The target is an HPr family phosphocarrier protein from Marinococcus.

Target sequence: MKQHSVRINLEEGLQARNTTALVRHALGYDCDIMVGKEDRWVDGKSLMGMMNLHGRKHEWLTLVTDGKEEATAMDALTAFLTTASSPKTGYSGSS

Starting nanobody, numbered sequentially along its chain: QVQLQESGGGLVQAGGSLRLSCAASGNILSDSTNGWYRQAPGKEREFVAAIGGRSLTPYADSVKGRFTISRDNAKNTVYLQMNSLKPEDTAVYYCASGDSKYWGQGTQVTVSS

Structure prediction before any mutation:
Amino acid sequence: MKQHSVRINLEEGLQARNTTALVRHALGYDCDIMVGKEDRWVDGKSLMGMMNLHGRKHEWLTLVTDGKEEATAMDALTAFLTTASSPKTGYSGSS
Amino acid sequence: QVQLQESGGGLVQAGGSLRLSCAASGNILSDSTNGWYRQAPGKEREFVAAIGGRSLTPYADSVKGRFTISRDNAKNTVYLQMNSLKPEDTAVYYCASGDSKYWGQGTQVTVSS
Repeated sequence: MKQHSVRINLEEGLQARNTTALVRHALGYDCDIMVGKEDRWVDGKSLMGMMNLHGRKHEWLTLVTDGKEEATAMDALTAFLTTASSPKTGYSGSS
Repeated sequence: QVQLQESGGGLVQAGGSLRLSCAASGNILSDSTNGWYRQAPGKEREFVAAIGGRSLTPYADSVKGRFTISRDNAKNTVYLQMNSLKPEDTAVYYCASGDSKYWGQGTQVTVSS
């Protein structure tokens, strides 16, 4: 199990388009994913749950991943939340 | 109207065990993360444990290995098994739905030394 706190840097936060993209990434990983904001926790693979967080730029999220791909999922979701739409060069997603 | 009702709190000696229950009206437990939170006098409310729709169970570091959250979807109920209780676990324990504003009234847990 991995747990990290991440400050959202998406200009539009977790509005519908960003949330849909984030959940699509999360669905591709073989692990359980939960996302917490303040006093709410949701399933990271649930679009409705993630929309209900109403995460805004500069707000903090806690990510939890547990399973076969827990480390890869953590890195990818963190990179997504801290960059506009793709990881920066030099992250785990760099070629 | 969704309602959450906690039960199982009480007075217990250090090293003892309690099991808290949170019964929900309506089908809100299968669609969201549910959890337990606690607030001691003069302190902010803190996270204790949560259970997700896929049964992932994050815990606060202070309770790992001592507390176990579980859910019975057929009974629409979330449980918190608390073992090896310490005086610092003394607090009002709240059940909450993870997708929302729904909170129980709280149940007092007091651990005497």

All structures and binding effects described here are inferred by computation, not observed in experiments.

## Mutant 1: position 54

Does Arg54→Asp weaken or strengthen binding to the target?

Prediction: It weakens it. The substitution reverses a charge in the nanobody's CDR2. Neither the starting design nor the mutant docks convincingly, so there are no contacts to explain the loss. The starting design remains the running best.

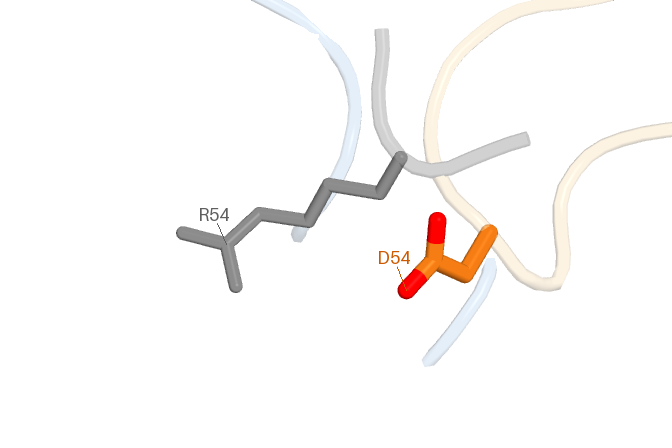
Arg54→Asp, with the old binder laid onto the new pose; close-ups show the old side chain in gray, the new one in orange and target residues in blue, though none is near enough here. Throughout, dashed lines are the polar contacts of just the one model drawn; the text follows the consensus of the predictions, so the two can differ.

## Mutant 2: position 50

May I ask whether Ala50→Trp is bad news for binding?

Prediction: Yes, it's bad news. A small CDR2 side chain becomes the largest one available. Crowding is conceivable, but the binder's placement is too uncertain to tell.

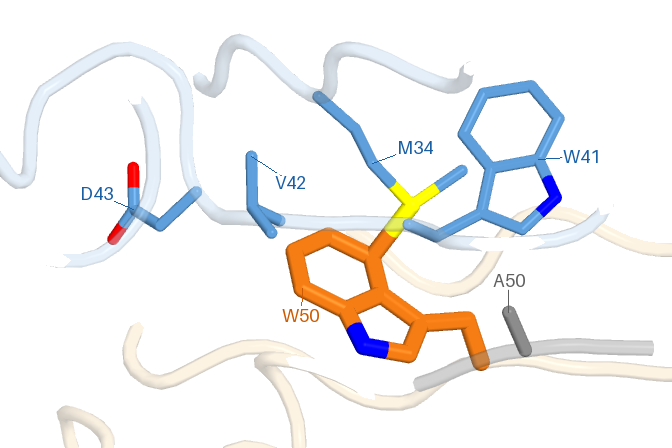
Ala50→Trp, with target Met34, Trp41, Val42 and Asp43.

## Mutant 3: positions 58 and 100

Claim: Pro58→Phe + Ser100→Asp makes a better binder than the running best. Agree or disagree?

Prediction: Disagree; it binds worse. CDR2 gains an aromatic ring and CDR3 a negative charge. No reliable pose emerges, and the two effects cannot be separated.

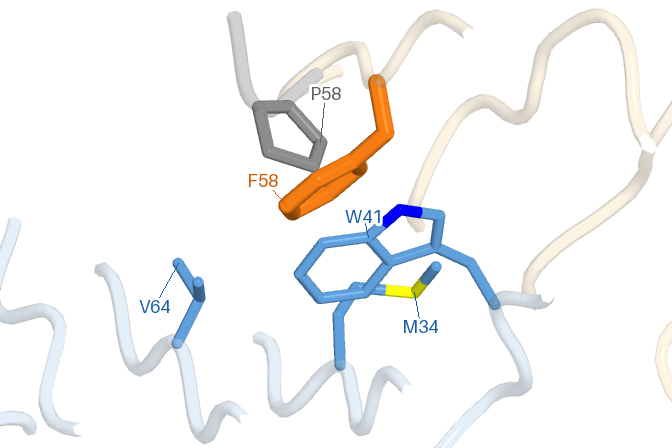
Pro58→Phe, with target Met34, Trp41 and Val64.

## Mutant 4: positions 58 and 98

True or false: relative to the running best, Pro58→Phe + Gly98→Met would favor binding.

Prediction: False; it would disfavor binding. The same phenylalanine now accompanies a long side chain in CDR3, and the docking stays uncertain. Both Phe58 mutants lose ground, but neither tests it alone.

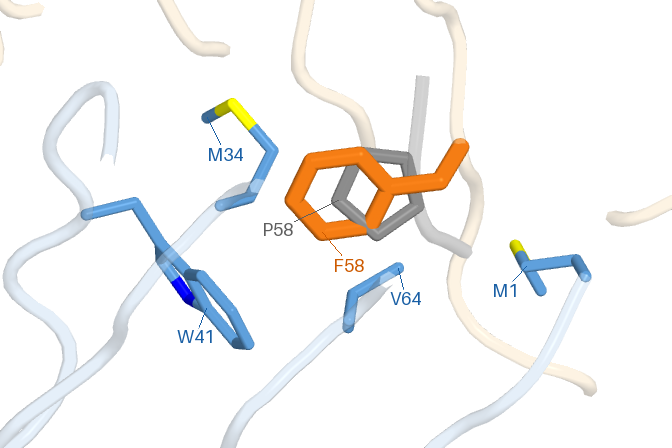
Pro58→Phe, with target Met1, Met34, Trp41 and Val64.

## Mutant 5: position 52

Is my colleague right that Gly52→Met binds more poorly than the running best?

Prediction: Yes, your colleague is right. Glycine takes little room and allows unusual backbone angles. CDR2 may need either property, though there is no trustworthy pose to check against.

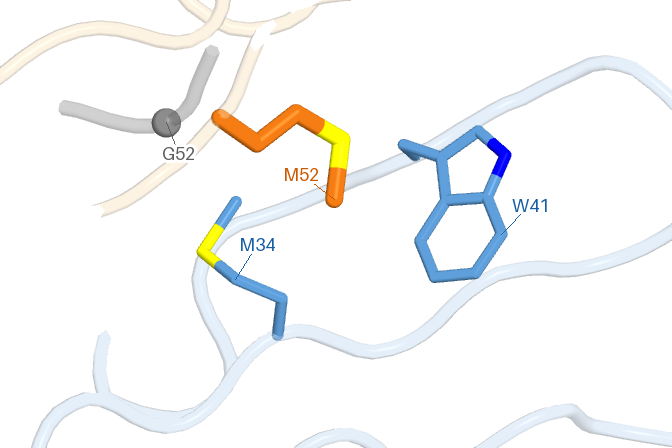
Gly52→Met, with target Met34 and Trp41.

## Mutant 6: position 98

Does Gly98→Ala strengthen binding or weaken it?

Prediction: It weakens it. Even one added methyl group is unwelcome at this CDR3 position. That might reflect a need for glycine's flexibility, but the complex is too poorly defined to say.

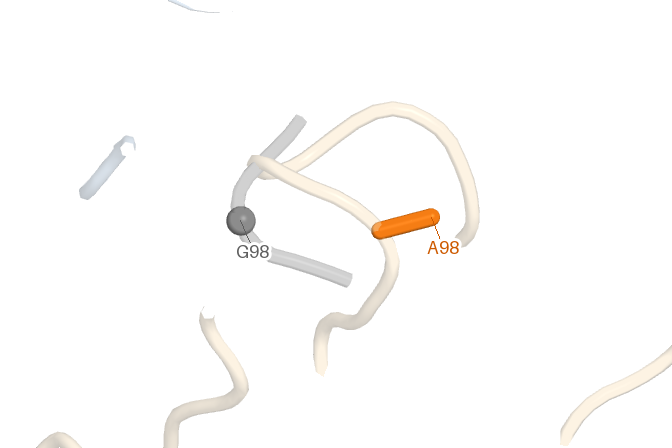
Gly98→Ala, with the old binder laid onto the new pose and no target residue near enough to draw.

## Mutant 7: position 99

If you don't mind my asking, is Asp99→Tyr bad news for binding?

Prediction: Yes, it is. CDR3 trades a short acidic side chain for a large aromatic one and still finds no settled position on the target. The cause of the loss is unclear.

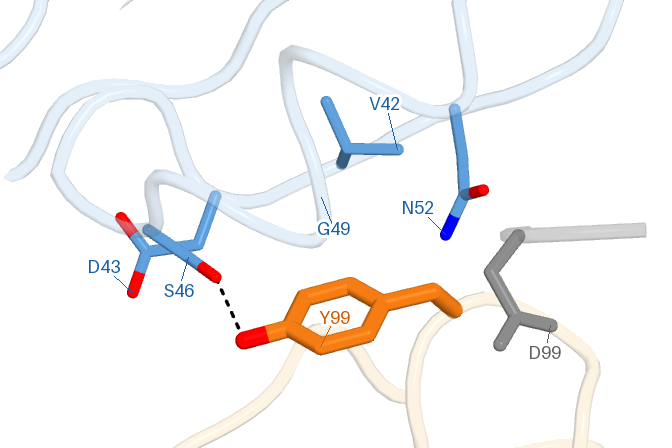
Asp99→Tyr, with target Val42, Asp43, Ser46, Gly49 and Asn52.

## Mutant 8: positions 52 and 99

Claim: Gly52→His + Asp99→Ser outperforms the running best. Agree or disagree?

Prediction: Disagree; it binds worse. The pair adds a ring to CDR2 and removes a charge from CDR3. Without a dependable pose, either could be responsible.

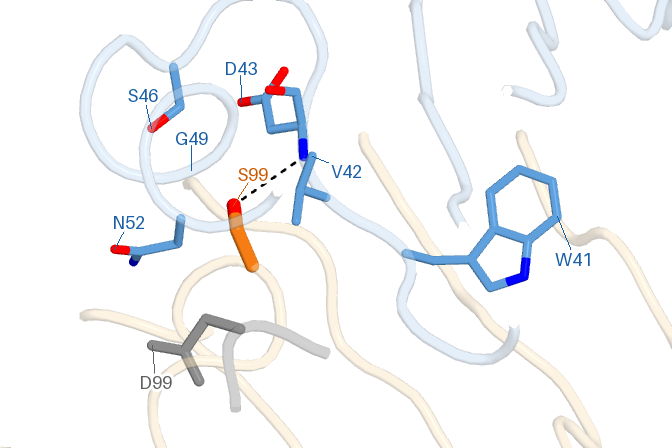
Asp99→Ser, with target Trp41, Val42, Asp43, Ser46, Gly49 and Asn52.

## Mutant 9: positions 33 and 101

True or false: Thr33→Val + Lys101→Glu would favor binding over the running best.

Prediction: True. A well-defined complex appears where there was none. Val33, in CDR1, rests against Met34, Trp41, Val42 and Asp43 on the target's strands. Valine has threonine's shape with a methyl in place of the hydroxyl, which plausibly suits this largely nonpolar patch.

Glu101, in CDR3, makes no consistent contact, although the charge reversal could act indirectly. The credit belongs to the pair, and both substitutions enter the running best.

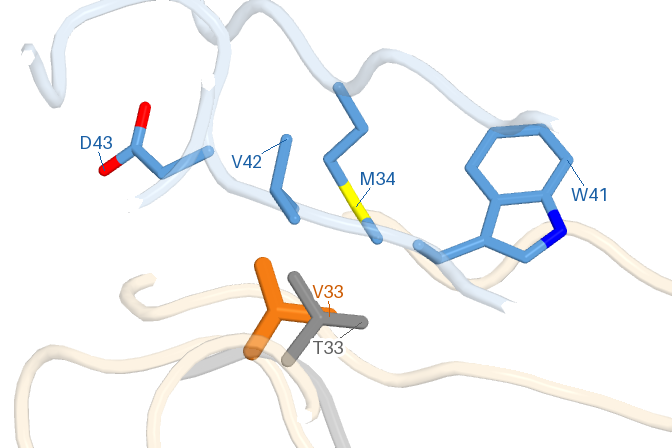
Thr33→Val, with target Met34, Trp41, Val42 and Asp43.

## Mutant 10: position 100

My colleague thinks Ser100→Leu binds more poorly than the running best. Do you agree?

Prediction: No, binding is comparable. In CDR3, Ser100 lies against target Arg40 and hydrogen-bonds to the backbone of target Trp41. Leucine gives up that bond and touches both Arg40 and Val42.

Elsewhere, the binder's Phe47 and Arg54 gain contacts, while its Val33 leaves target Trp41 and its Asp99 loses target Val42 and Asp43. The gains and losses seem to cancel, and the running best keeps serine.

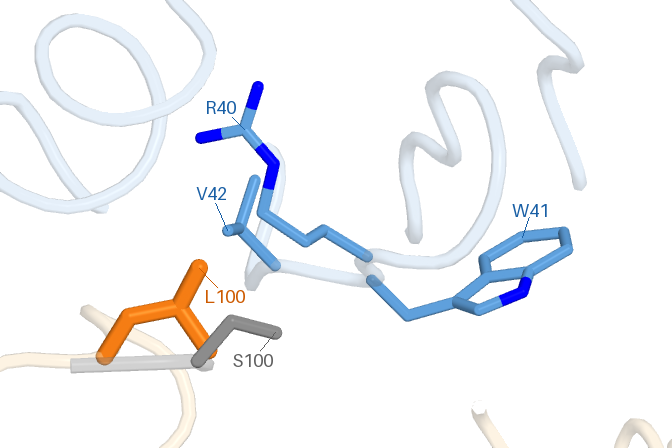
Ser100→Leu, with target Arg40, Trp41 and Val42.

## Mutant 11: position 32

Does Ser32→Gly weaken or strengthen binding?

Prediction: It weakens it, and the pose becomes unreliable. The binder's Ser32 has no lasting contact with the target, so lost contacts don't explain this. Glycine may loosen CDR1 right beside Val33.

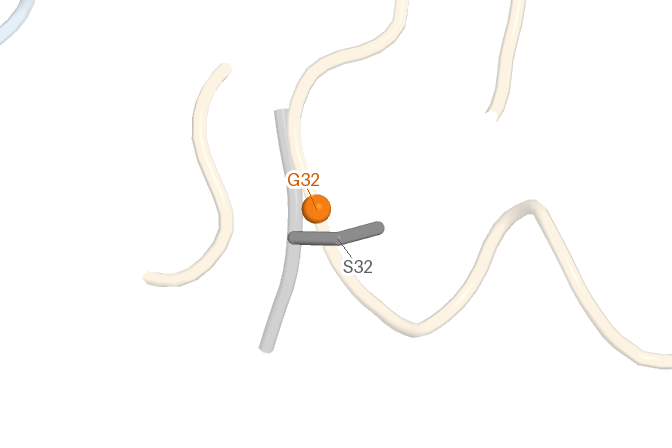
Ser32→Gly, with no target residue near enough to draw.

## Mutant 12: position 100

May I ask whether Ser100→Gly is bad news for binding?

Prediction: No, neither good nor bad. Glycine loses serine's contact with target Arg40 and its hydrogen bond to the Trp41 backbone, and replaces neither. Those interactions apparently contribute little. The running best is unchanged.

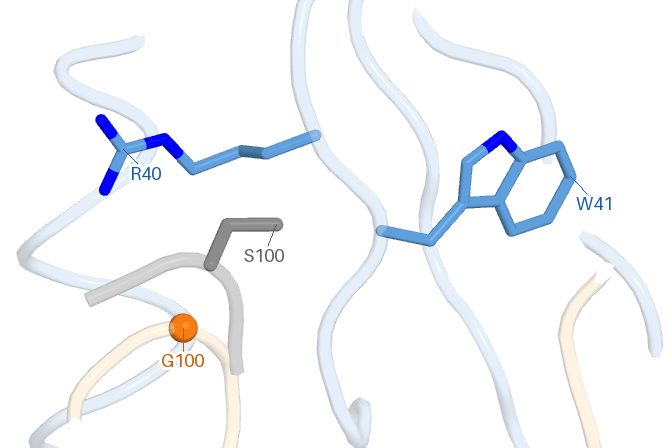
Ser100→Gly, with target Arg40 and Trp41.

## Mutant 13: positions 56 and 99

Claim: Leu56→Val + Asp99→Thr is a better binder than the running best. Agree or disagree?

Prediction: Disagree; it binds far worse and no longer docks convincingly. In the running best, CDR2's Leu56 nestles among target Met1, Asp32, Met34, Val64 and Asp66. CDR3's Asp99 touches target Val42 and Gly49 and hydrogen-bonds to the Asp43 backbone.

Valine may be too short to fill leucine's place, and threonine may not reproduce aspartate's bond. Either or both could account for the drop.

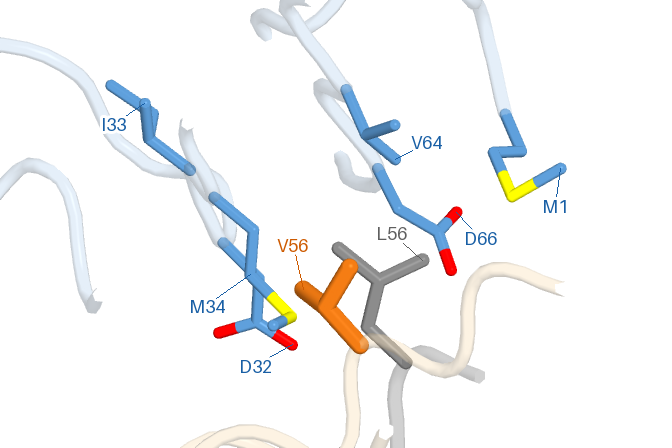
Leu56→Val, with target Met1, Asp32, Met34, Val64 and Asp66.

## Mutant 14: position 33

True or false: relative to the running best, Val33→Tyr would favor binding.

Prediction: False; it would strongly disfavor binding. Val33 fits against target Met34, Trp41, Val42 and Asp43, whereas the tyrosine mutant has no dependable pose. The space probably accommodates a compact side chain but not a long ring with a polar tip.

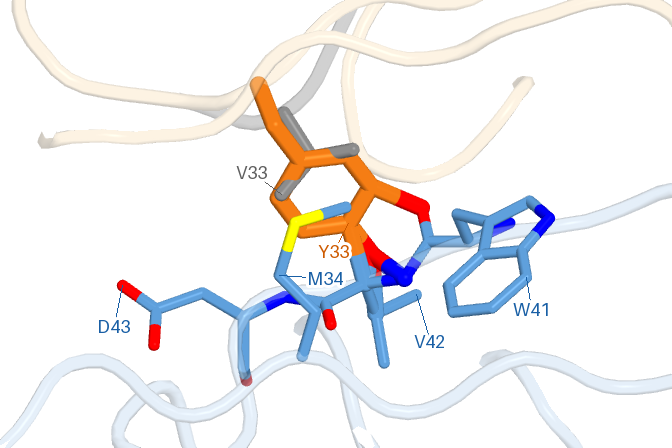
Val33→Tyr, with target Met34, Trp41, Val42 and Asp43.

## Mutant 15: position 58

Is it true, as my colleague thinks, that Pro58→Leu binds more poorly than the running best?

Prediction: No, it binds much more strongly. Proline at this CDR2 position touches target Met34 and Trp41. Leucine keeps both and reaches Val64, likely covering the hydrophobic patch more fully. The earlier phenylalanine mutants carried other changes, so they offer no clean comparison.

The binder's Ala50 also meets target Met34, and its Arg54 meets target Asp30 and Cys31. In exchange, Val33 loses target Trp41, and Asp99 loses target Val42 and its bond to Asp43. Leu58 joins the running best.

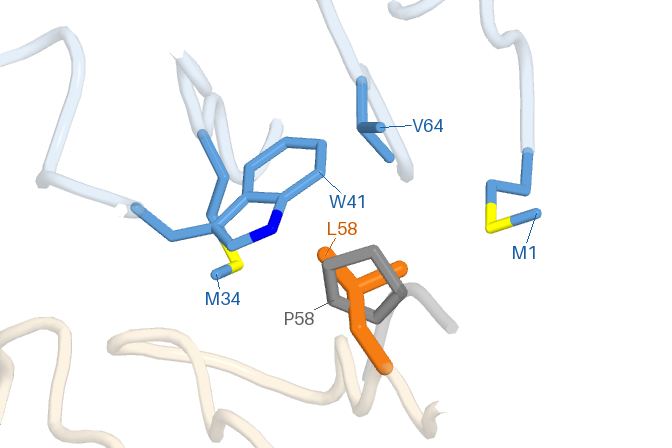
Pro58→Leu, with target Met1, Met34, Trp41 and Val64.

## Mutant 16: positions 52 and 56

Does Gly52→Asp + Leu56→Val weaken or strengthen binding?

Prediction: It weakens it greatly, leaving no credible pose. The binder's Gly52 only grazes target Asp32 and Met34, so an aspartate there could bring two negative charges together. Shortening Leu56 also puts at risk its packing and its backbone hydrogen bond to target Asp32. Both Val56 mutants fare very badly, but each has a second substitution that could be to blame.

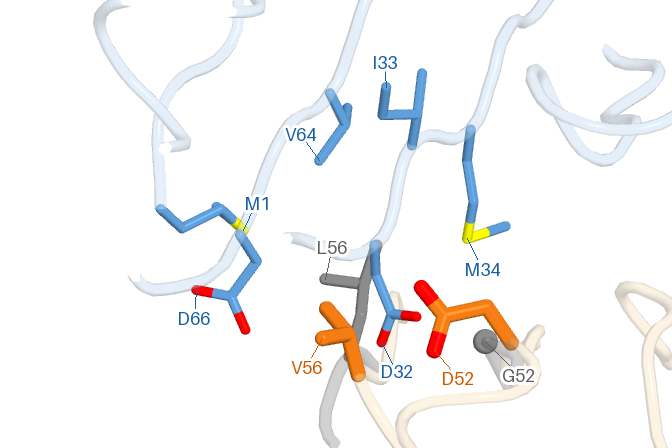
Gly52→Asp + Leu56→Val, laid onto the earlier design's pose, with target Met1, Asp32, Met34, Val64 and Asp66.

## Mutant 17: positions 52 and 54

Could you tell me whether Gly52→Phe + Arg54→Tyr is bad news for binding?

Prediction: Yes, it's bad news. Phe52 adds packing against target Asp32, Met34 and Asp43. However, Arg54 lies along target Asp30, Cys31 and Asp32, forming a salt bridge with Asp30 and a backbone hydrogen bond to Asp32, while Tyr54 merely brushes Asp32.

Losing that pairing with an acidic surface may outweigh both the new packing and any relief from arginine's closeness to target Lys45. Phenylalanine could also be displacing its neighbors, since the binder's Val33 loses target Asp43 and its Ala50 loses target Met34.

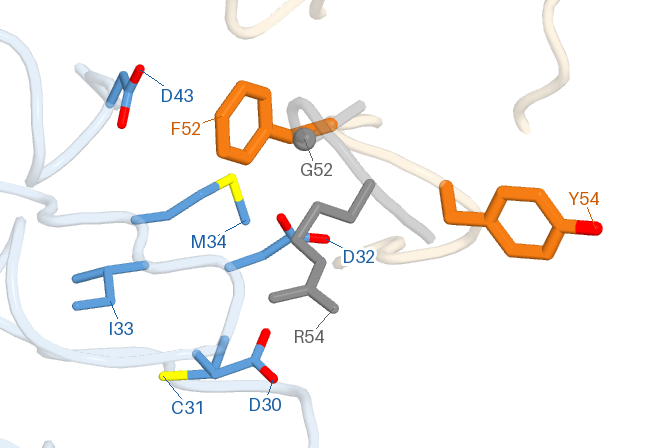
Gly52→Phe + Arg54→Tyr, with target Asp30, Cys31, Asp32, Met34 and Asp43.

## Mutant 18: position 100

Claim: Ser100→Leu, now alongside Leu58, beats the running best. Agree or disagree?

Prediction: Agree, it binds far better. In this background Ser100 hardly reaches target Arg40, while leucine packs against both Arg40 and Val42. The binder's Val33 gives up target Val42, and its Glu46 approaches the like-charged target Asp39, yet the balance is favorable.

The same substitution was neutral with Pro58. One possible reason is that serine's hydrogen bond and several neighboring contacts have already gone with the arrival of Leu58, so leucine now adds packing at less cost. Leu100 is carried forward.

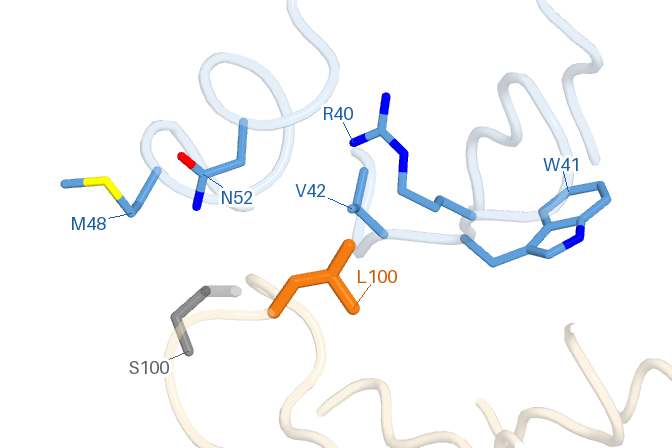
Ser100→Leu, with target Arg40, Trp41, Val42, Met48 and Asn52.

## Mutant 19: positions 56 and 58

True or false: relative to the running best, Leu56→Ser + Leu58→Tyr would favor binding.

Prediction: False; it would disfavor binding. Ser56 hydrogen-bonds to target Asp32 and Asp66 but abandons leucine's contacts with Met1, Met34 and Val64. Tyr58 retains target Met34, Trp41 and Val64, and adds Met1 and a hydrogen bond to Gln3.

The binder also loses Ala50's contact with target Met34 and Arg54's bond to the target Asp30 backbone. The new polar bonds, which must compete with water, probably don't repay the lost hydrophobic packing, though neither substitution is tested alone.

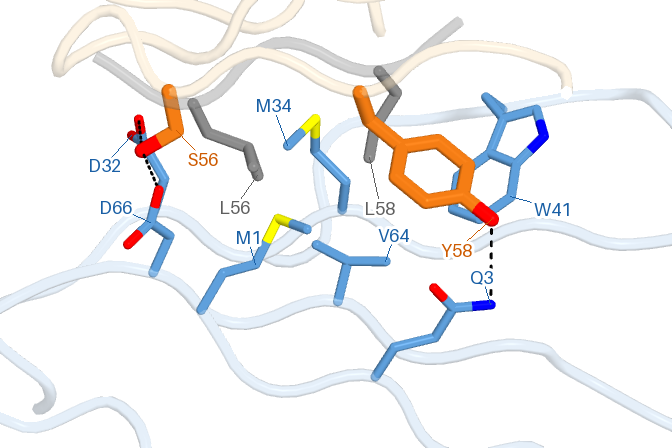
Leu56→Ser + Leu58→Tyr, with target Met1, Gln3, Asp32, Met34, Trp41, Val64 and Asp66.

## What this target wants

The best design overall is mutant 18, carrying Thr33→Val + Pro58→Leu + Ser100→Leu + Lys101→Glu. It has a confidently modelled interface and is predicted to bind far better than the starting nanobody.

Final sequence: QVQLQESGGGLVQAGGSLRLSCAASGNILSDSVNGWYRQAPGKEREFVAAIGGRSLTLYADSVKGRFTISRDNAKNTVYLQMNSLKPEDTAVYYCASGDLEYWGQGTQVTVSS

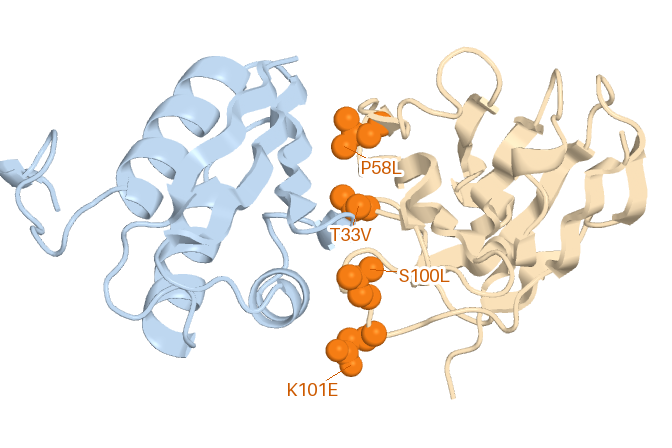
The final complex, with the target in pale blue, the binder in pale orange and the side chains that differ from the start as orange spheres.

The predictions favor aliphatic side chains against the target's strands. The binder's Val33, Ala50, Leu56 and Leu58 surround target Met34, with both leucines reaching Val64 and Leu58 also touching Trp41. Leu100 covers target Arg40 and Val42, but its predicted benefit appears only with Leu58 in place.

Polar contacts surround that core. The binder's Arg54 pairs with target Asp30, and its backbone from Gly53 to Leu56 hydrogen-bonds to target Asp32. Framework Tyr37 and Phe47 engage target Trp41 and Asp39. In CDR3, Gly98 makes a backbone-to-backbone bond with target Asp43, while Asp99 and Glu101 meet Met48 and Asn52 on a target helix.

The predictions also favor keeping the binder's Ser32, Gly52, Arg54, Leu56, Gly98 and Asp99, although some of that evidence comes from paired substitutions or uncertain poses. They argue against bulky rings at binder positions 33 and 50, and against trading the CDR2 leucines for polar side chains, even ones that add hydrogen bonds.